Biochemist: The target is a CoA-binding domain-containing protein from Agaricomycetes.

Target sequence: MAAPGTLGGIPYKHVAPTPASKSSAAPHHHHLPMAAISPVQKTFLGQPFFAVIGASKDTSKFGTKVLKWYQARSLNVTPVHPKEKELEGVATLTTIAELPSPKETSISVITPPKVTLGILQQAKELDVPALWLQPGAEDEAVVEYIKANLADRVIYGGPCILVQGDDIRSSL

Starting nanobody, numbered sequentially like the target: QVQLVESGGALVQPGGSLRLSCAASGFSIDRSNARWYRQAPGKEREWVAGMRVASDTTSYEDSVKGRFTISRDDARNTVYLQMNSLKPEDTAVYYCNVQDRKQYWGQGTQVTVSS

Predicted complex (target, then binder):
């Protein structure tokens, strides 16, 4: 299981202030402004179609949670899987080369970095408008490829659609 | 309104043949992926056959290869499944799935293979 909330020991939340000892009534103190929504995040969720790579029959896995996130919002999503023919009641495609409208389809990627790199290469050739790499999907080679070939079209480096996706949808 | 309607399911004896039809309305199938699935009582739905527009290929689940043929007639806007040499194990509700940009499912047609 490679769900982002289970990453071992990296202390994201300790950016927030620790509770202080009893002090005067200082009100809000533990909230930063919401991060600005980037243009690529708007492009991503502004597409009419979506694909998910990395879902499986194991409903506890992060890729399947991402697939179900789309379905719960009635978004048009297709799972891509090399062997499974149906996931969560939706027929699969074997590769993104089979997408009916790749230029109108945003792709969520929940795969090991080596697999991610191959997906990005195909997505560039198909002129896919935006991709969202979930935490764990990239390494240094993937990031180098993005910067050289897909700058402005890829969400990576920590953002998770399960956390931020609804705020982005509200801004569209 | 988009709709897929399967028909042609029947009771047949082992060794018999059936042709299932899946008629589409509200969109054209000529650039769509088409698939057949089936669900036997008490089992998960399983894929049977597919026709992929992007690669212009057909494919089949191992247990039906050589016996079943997926095809389509663009003029009639209909997908077919020709089923030959039917076996009791083929007894199921058969579902059509068609994908242009969105995916659509039919409501199913019952095939029963029994002596």
């Amino acid at each position: 299981m490679a769900a982002p909330g289970t990453l071992g020991g990296i202390p994201y939340k300790h950016v927030a202030p620790t509770p202080a000892s009893k002090s005067s009534a200082a009100p809000h103190h533990h909230h930063l402004p919401m991060a600005a929504i980037s243009p690529v995040q708007k492009t991503f969720l502004g597409q009419p179609f979506f694909a998910v790579i990395g879902a499986s029959k194991d409903t506890s896995k992060f890729g399947t949670k991402v697939l179900k996130w789309y379905q719960a919002r009635s978004l048009n999503v297709t799972p891509v899987h090399p062997k499974e023919k149906e996931l969560e009641g939706v027929a699969t495609l074997t590769t993104i080369a089979e997408l009916p409208s790749p230029k109108e389809t945003s792709i969520s990627v929940i795969t090991p970095p080596k697999v991610t790199l191959g997906i990005l290469q195909q997505a560039k050739e198909l002129d896919v408008p935006a991709l969202w790499l979930q935490p764990g999907a990239e390494d240094e080679a993937v990031v180098e490829y993005i910067k050289a070939n897909l700058a402005d079209r890829v969400i990576y480096g920590g953002p998770c659609i399960l956390v931020q996706g609804d705020d982005i949808r509200s801004s569209l | 309104q988009v709709q897929l309607v399967e028909s042609g399911g029947a009771l047949v004896q082992p060794g018999g043949s059936l042709r299932l039809s899946c008629a589409a309305s509200g969109f054209s199938i000529d650039r769509s992926n088409a698939r057949w699935y089936r669900q036997a009582p008490g089992k998960e739905r399983e894929w049977v056959a597919g026709m992929r527009v992007a690669s212009d290929t057909t494919s089949y689940e191992d247990s039906v290869k050589g016996r079943f043929t997926i095809s389509r007639d663009d003029a009639r806007n209909t997908v077919y499944l020709q089923m030959n040499s039917l076996k009791p194990e083929d007894t199921a509700v058969y579902y059509c799935n068609v994908q242009d940009r969105k995916q659509y499912w039919g409501q199913g047609t019952q095939v029963t293979v029994s002596s």

Structural biologist: All the structures and effects we discuss come from computation, and none from experimental measurement.

Biochemist: The first round is R35Y, in the nanobody's CDR1. How does it fare?

Structural biologist: It is strongly disfavored by the calculation. In the starting design, which is our reference, Arg35 rests against the target's Ala91 and hydrogen-bonds to the backbone of its Thr92. With tyrosine there is no reliable model of the complex. A rigid ring probably cannot follow the path that arginine's flexible chain takes to that backbone.

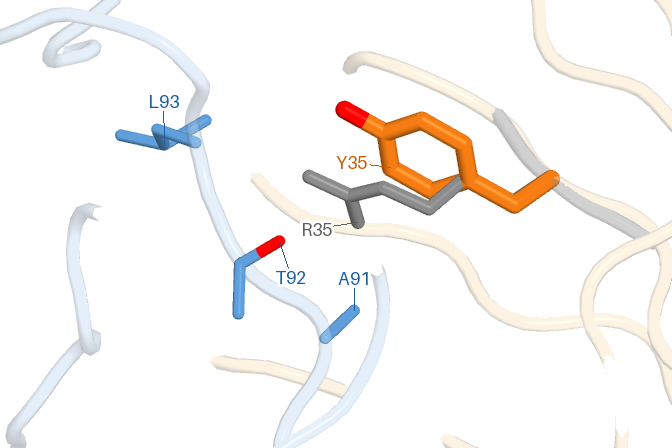
R35Y overlaid on the reference pose near target Ala91, Thr92 and Leu93, with the old side chain gray, the new one orange and target residues blue. Throughout, dashed lines are the polar contacts of just the one model drawn; the discussion ignores those that don't recur across predictions.

Biochemist: What about R35I at the same position?

Structural biologist: That is expected to hurt badly, and the binder's placement is again uncertain. Isoleucine might in principle cover the target's Ala91, but its short, branched side chain has no polar group to offer Thr92. Hydrophobic surface alone seems insufficient here.

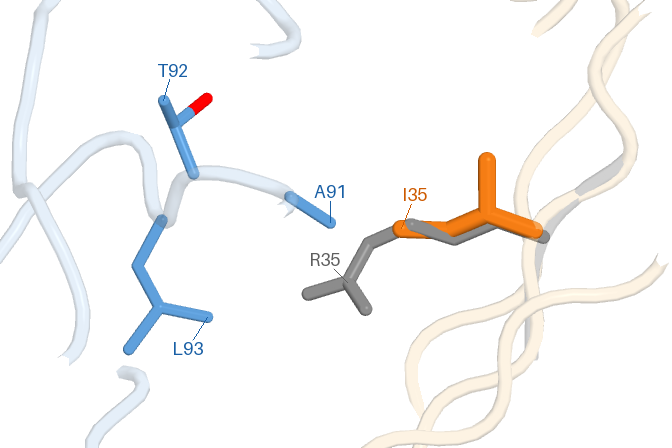
R35I superimposed on the reference pose, with target Ala91, Thr92 and Leu93.

Biochemist: And R35K?

Structural biologist: The lysine variant is predicted to bind more weakly, though the loss is smaller than with tyrosine or isoleucine. Lys35 keeps the hydrogen bond to the target's Thr92 backbone but gives up the packing on Ala91. I infer that a long, positively charged donor preserves the arrangement, while arginine's broad, flat guanidinium group adds a fit that lysine lacks.

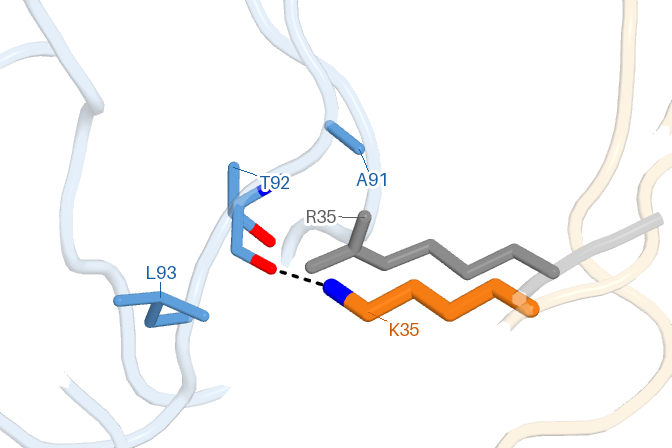
R35K beside the target's Ala91, Thr92 and Leu93.

Biochemist: Moving to CDR2, what does R52N do?

Structural biologist: The calculation disfavors it heavily. The binder's Arg52 lies against the target's Glu98, a helix residue, and forms a salt bridge with it. Asparagine is neutral and much shorter, so it cannot supply that charge pairing. This may be why no dependable binding mode emerges.

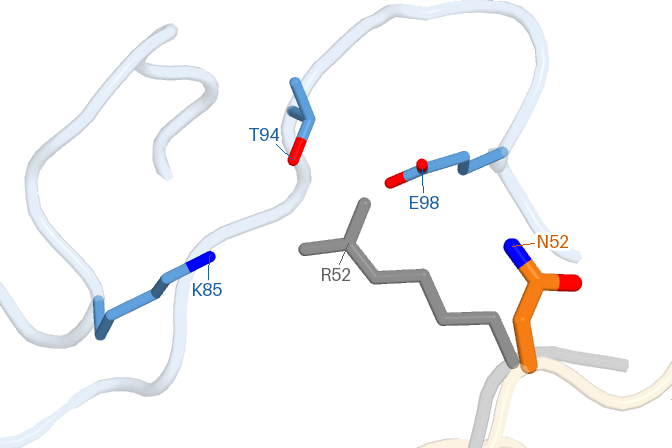
R52N placed on the reference pose, near target Lys85, Thr94 and Glu98.

Biochemist: Next is N97W, in CDR3.

Structural biologist: Expect it to hurt a great deal. The binder's Asn97 only grazes the target's Ala91, and with tryptophan the complex cannot be modelled with confidence. So light a contact does not explain the loss. The large indole ring might crowd its neighbors, but that is a guess.

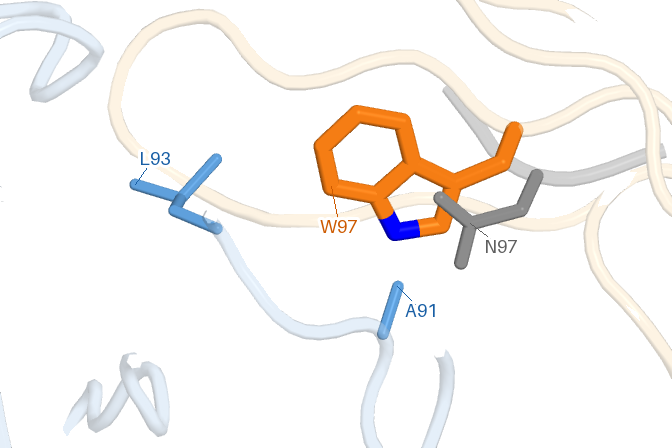
N97W with the target's Ala91 and Leu93.

Biochemist: Back in CDR1, how does R35Q compare with the reference?

Structural biologist: It is predicted to bind far more weakly, with no trustworthy pose. Glutamine can donate a hydrogen bond, but it is uncharged and shorter than arginine or lysine. Reaching the target's Thr92 backbone from here apparently takes length, positive charge or both, and these variants do not separate the two.

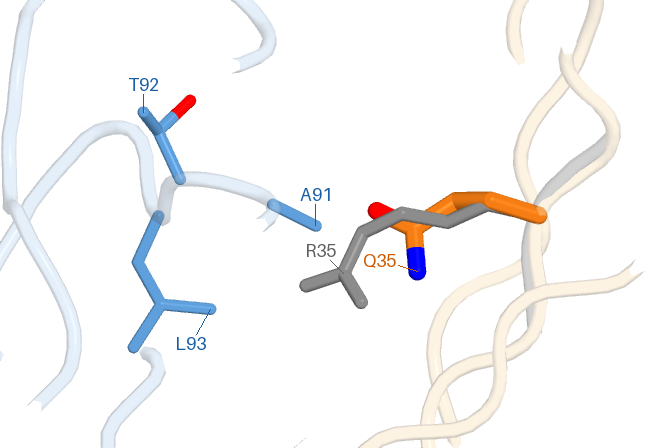
R35Q overlaid on the reference pose, alongside target Ala91, Thr92 and Leu93.

Biochemist: What happens with R101Y, in CDR3?

Structural biologist: This mutation is expected to hurt. The binder's Arg101 packs against the target's Phe49, hydrogen-bonds to Ser101 and forms a salt bridge with Glu104. Tyr101 still leans on Phe49, packs against Ser101 and uses its own backbone to hydrogen-bond to the target's Asn76. However, the salt bridge and the hydrogen bond to Ser101 are gone. The ring seems to replace arginine's packing without making up for its polar interactions.

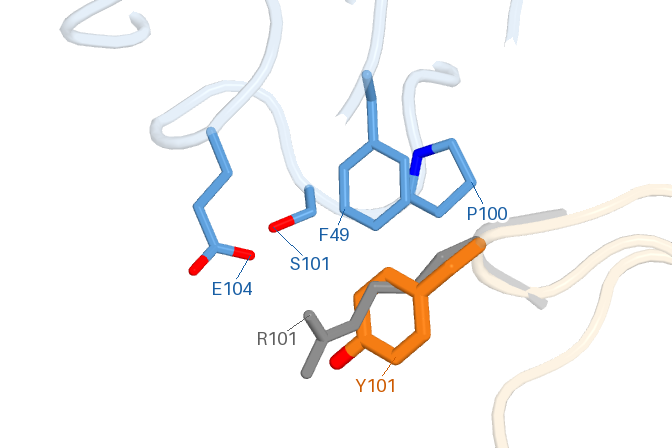
R101Y among the target's Phe49, Pro100, Ser101 and Glu104.

Biochemist: And R52D, in CDR2?

Structural biologist: Much weaker binding is predicted, and the model settles on no convincing complex. Aspartate cannot reproduce the salt bridge from Arg52 to the target's Glu98, and it would put a negative charge near that carboxylate. Since neutral asparagine is also heavily disfavored, repulsion need not be the cause. Losing the long, positive side chain accounts for both results more simply.

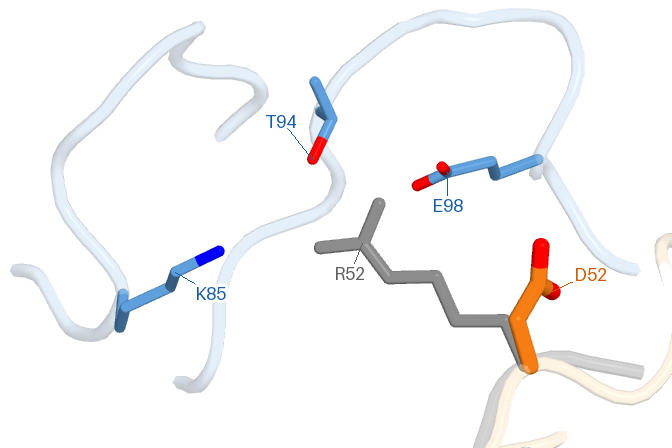
R52D superimposed on the reference pose, with target Lys85, Thr94 and Glu98.

Biochemist: What does the round with Q103S give?

Structural biologist: The calculation comes out strongly against it. Gln103, in the binder's CDR3, both packs against the target's Ala91 and hydrogen-bonds to that residue's backbone. The serine variant has no well-defined pose. Serine is polar too, but probably too short to span the gap or cover the alanine.

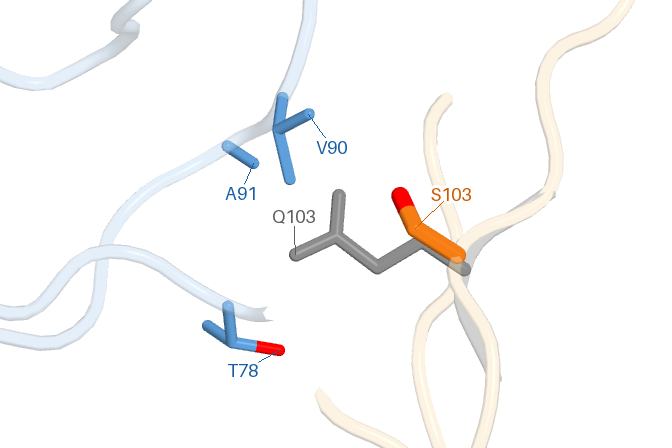
Q103S laid over the reference pose, near target Thr78, Val90 and Ala91.

Biochemist: How about N97T?

Structural biologist: It is expected to hurt severely, leaving the binding mode unresolved. Threonine is close to asparagine in size, so bulk cannot be the common explanation for this result and the tryptophan one. The faint contact between Asn97 and the target's Ala91 does not explain them either. The asparagine may help hold CDR3 or nearby binder side chains in shape, though that is only an inference.

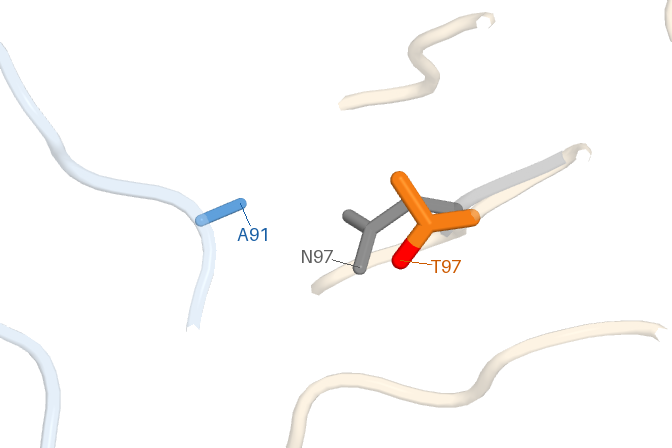
N97T overlaid on the reference pose beside the target's Ala91.

Biochemist: Staying in CDR3, what is the effect of D100P?

Structural biologist: This variant is predicted to bind more tightly, and it becomes the reference. The binder's Asp100 only brushes the target's Pro100, which happens to share its number, and the new proline does the same. The contacts therefore do not explain the gain. Proline restricts the backbone and may steady the loop between the binder's Gln99 and Arg101, both of which engage the target. Removing a negative charge could also help, since the target presents Glu98 and Glu104 in this region.

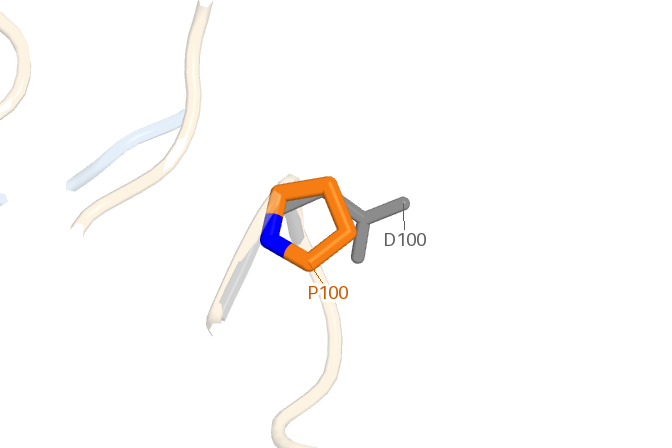
D100P in close-up, with no target residue near enough to be drawn.

Biochemist: With that proline in place, what does N33L do in CDR1?

Structural biologist: The calculation favors it, so the reference now carries both D100P and N33L. The binder's Asn33 makes glancing contact with the target's Leu93, Glu98 and Pro100. Leu33 stays in light contact with Leu93 and Glu98 and loses touch with Pro100. A nonpolar side chain may sit more comfortably beside Leu93, but no new interaction appears that would account for the improvement.

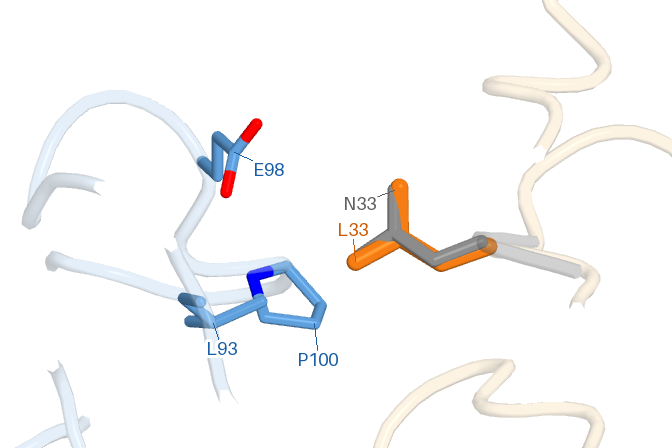
N33L near the target's Leu93, Glu98 and Pro100.

Biochemist: Then L33I, made on that new reference?

Structural biologist: Predicted binding is essentially unchanged, so the leucine stays. Ile33 skims the target's Leu93 and Glu98 just as Leu33 does. Moving the branch point of the side chain seems to matter little, as one might expect where the fit is loose.

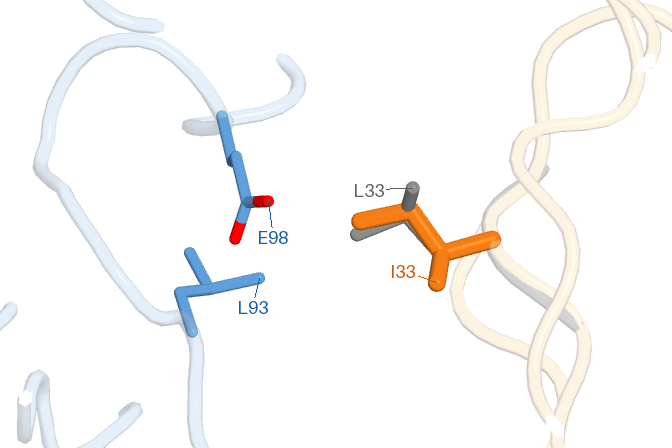
L33I with the target's Leu93 and Glu98.

Biochemist: What about Q103Y, in CDR3?

Structural biologist: It is sharply disfavored by the calculation, and no credible pose is found. Tyrosine has ample length and a hydroxyl, but its stiff ring is unlikely to place that group where glutamine's amide meets the target's Ala91 backbone. With both a smaller and a larger polar residue disfavored, the position appears to need glutamine's particular reach and flexibility.

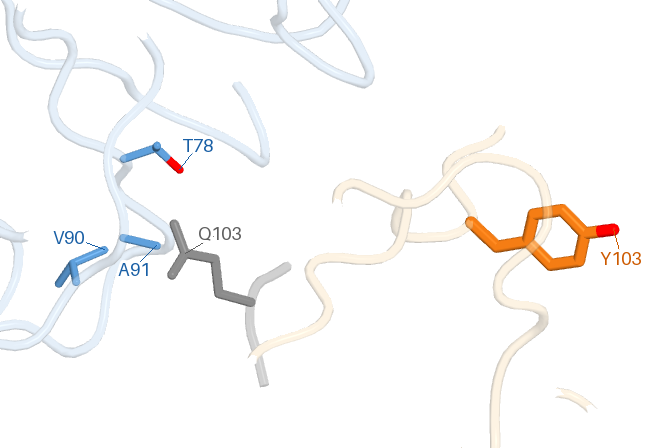
Q103Y superimposed on the reference pose, with target Thr78, Val90 and Ala91.

Biochemist: And L33K, in CDR1?

Structural biologist: It is expected to make no real difference, and the reference keeps leucine. Lys33 trades leucine's light contacts with the target's Leu93 and Glu98 for a salt bridge to Glu98. Elsewhere, the binder's Gln103 gains packing on the target's Val90. The cost of pulling charged groups away from water may offset those gains, especially as Arg52 already pairs with Glu98 in the reference. Since lysine does about as well as leucine, this position does not appear to require a hydrophobic residue.

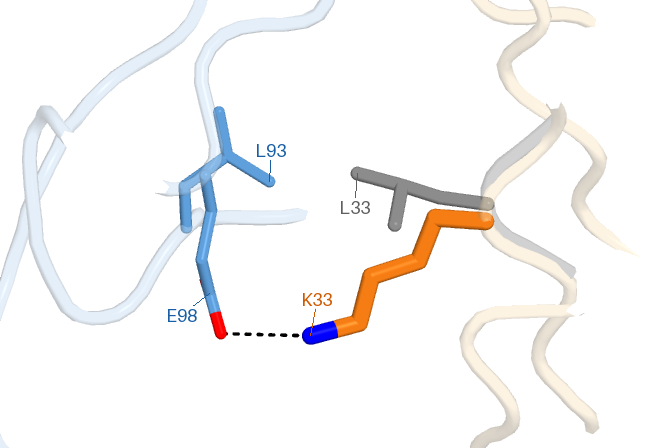
L33K beside the target's Leu93 and Glu98.

Biochemist: Which design is best overall?

Structural biologist: The one with D100P and N33L. It is predicted to bind much more tightly than the starting nanobody, and its interface is modelled with confidence.

Final sequence: QVQLVESGGALVQPGGSLRLSCAASGFSIDRSLARWYRQAPGKEREWVAGMRVASDTTSYEDSVKGRFTISRDDARNTVYLQMNSLKPEDTAVYYCNVQPRKQYWGQGTQVTVSS

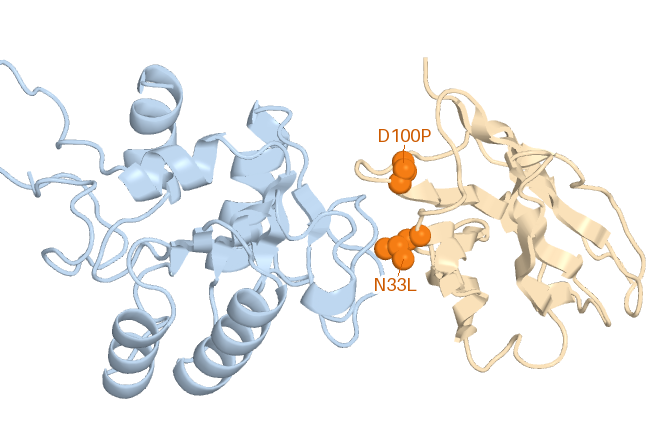
The whole final complex, with the target pale blue, the binder pale orange and the side chains that differ from the start as orange spheres.

Biochemist: So what does this target want from a binder?

Structural biologist: The predictions favor long side chains that reach its exposed backbone and acidic residues. On the target loop containing Ala91 and Thr92, they favor the binder's Arg35 and Gln103, each combining packing with a hydrogen bond to the backbone. They also favor Arg52 opposite the target's Glu98, and Arg101 against its Phe49, Ser101 and Glu104. Asn97 is best kept, although it makes so little contact.

The modelled interface also includes binder positions that no mutation probes. In CDR3, Gln99 hydrogen-bonds to the target's Thr78 and packs on its Pro100, while Lys102 rests on its Asn76. In the framework, Glu44 and Arg45 form salt bridges with the target's Lys57 and Glu86. The binder's aromatic Tyr37, Trp47 and Trp105 cover the target's Lys85, Glu86 and Ala91 between them, with hydrogen bonds from Tyr37 and Trp105 to the target's backbone at Lys85 and Gly89.

The calculations argue against shortening the binder's Arg35, Arg52 or Gln103, removing the positive charge at 35, 52 or 101, or putting aromatic rings at 35, 97, 101 or 103. They favor changes at the lightly touching margins instead: proline at binder position 100, and leucine at 33, where isoleucine or lysine is expected to serve about as well.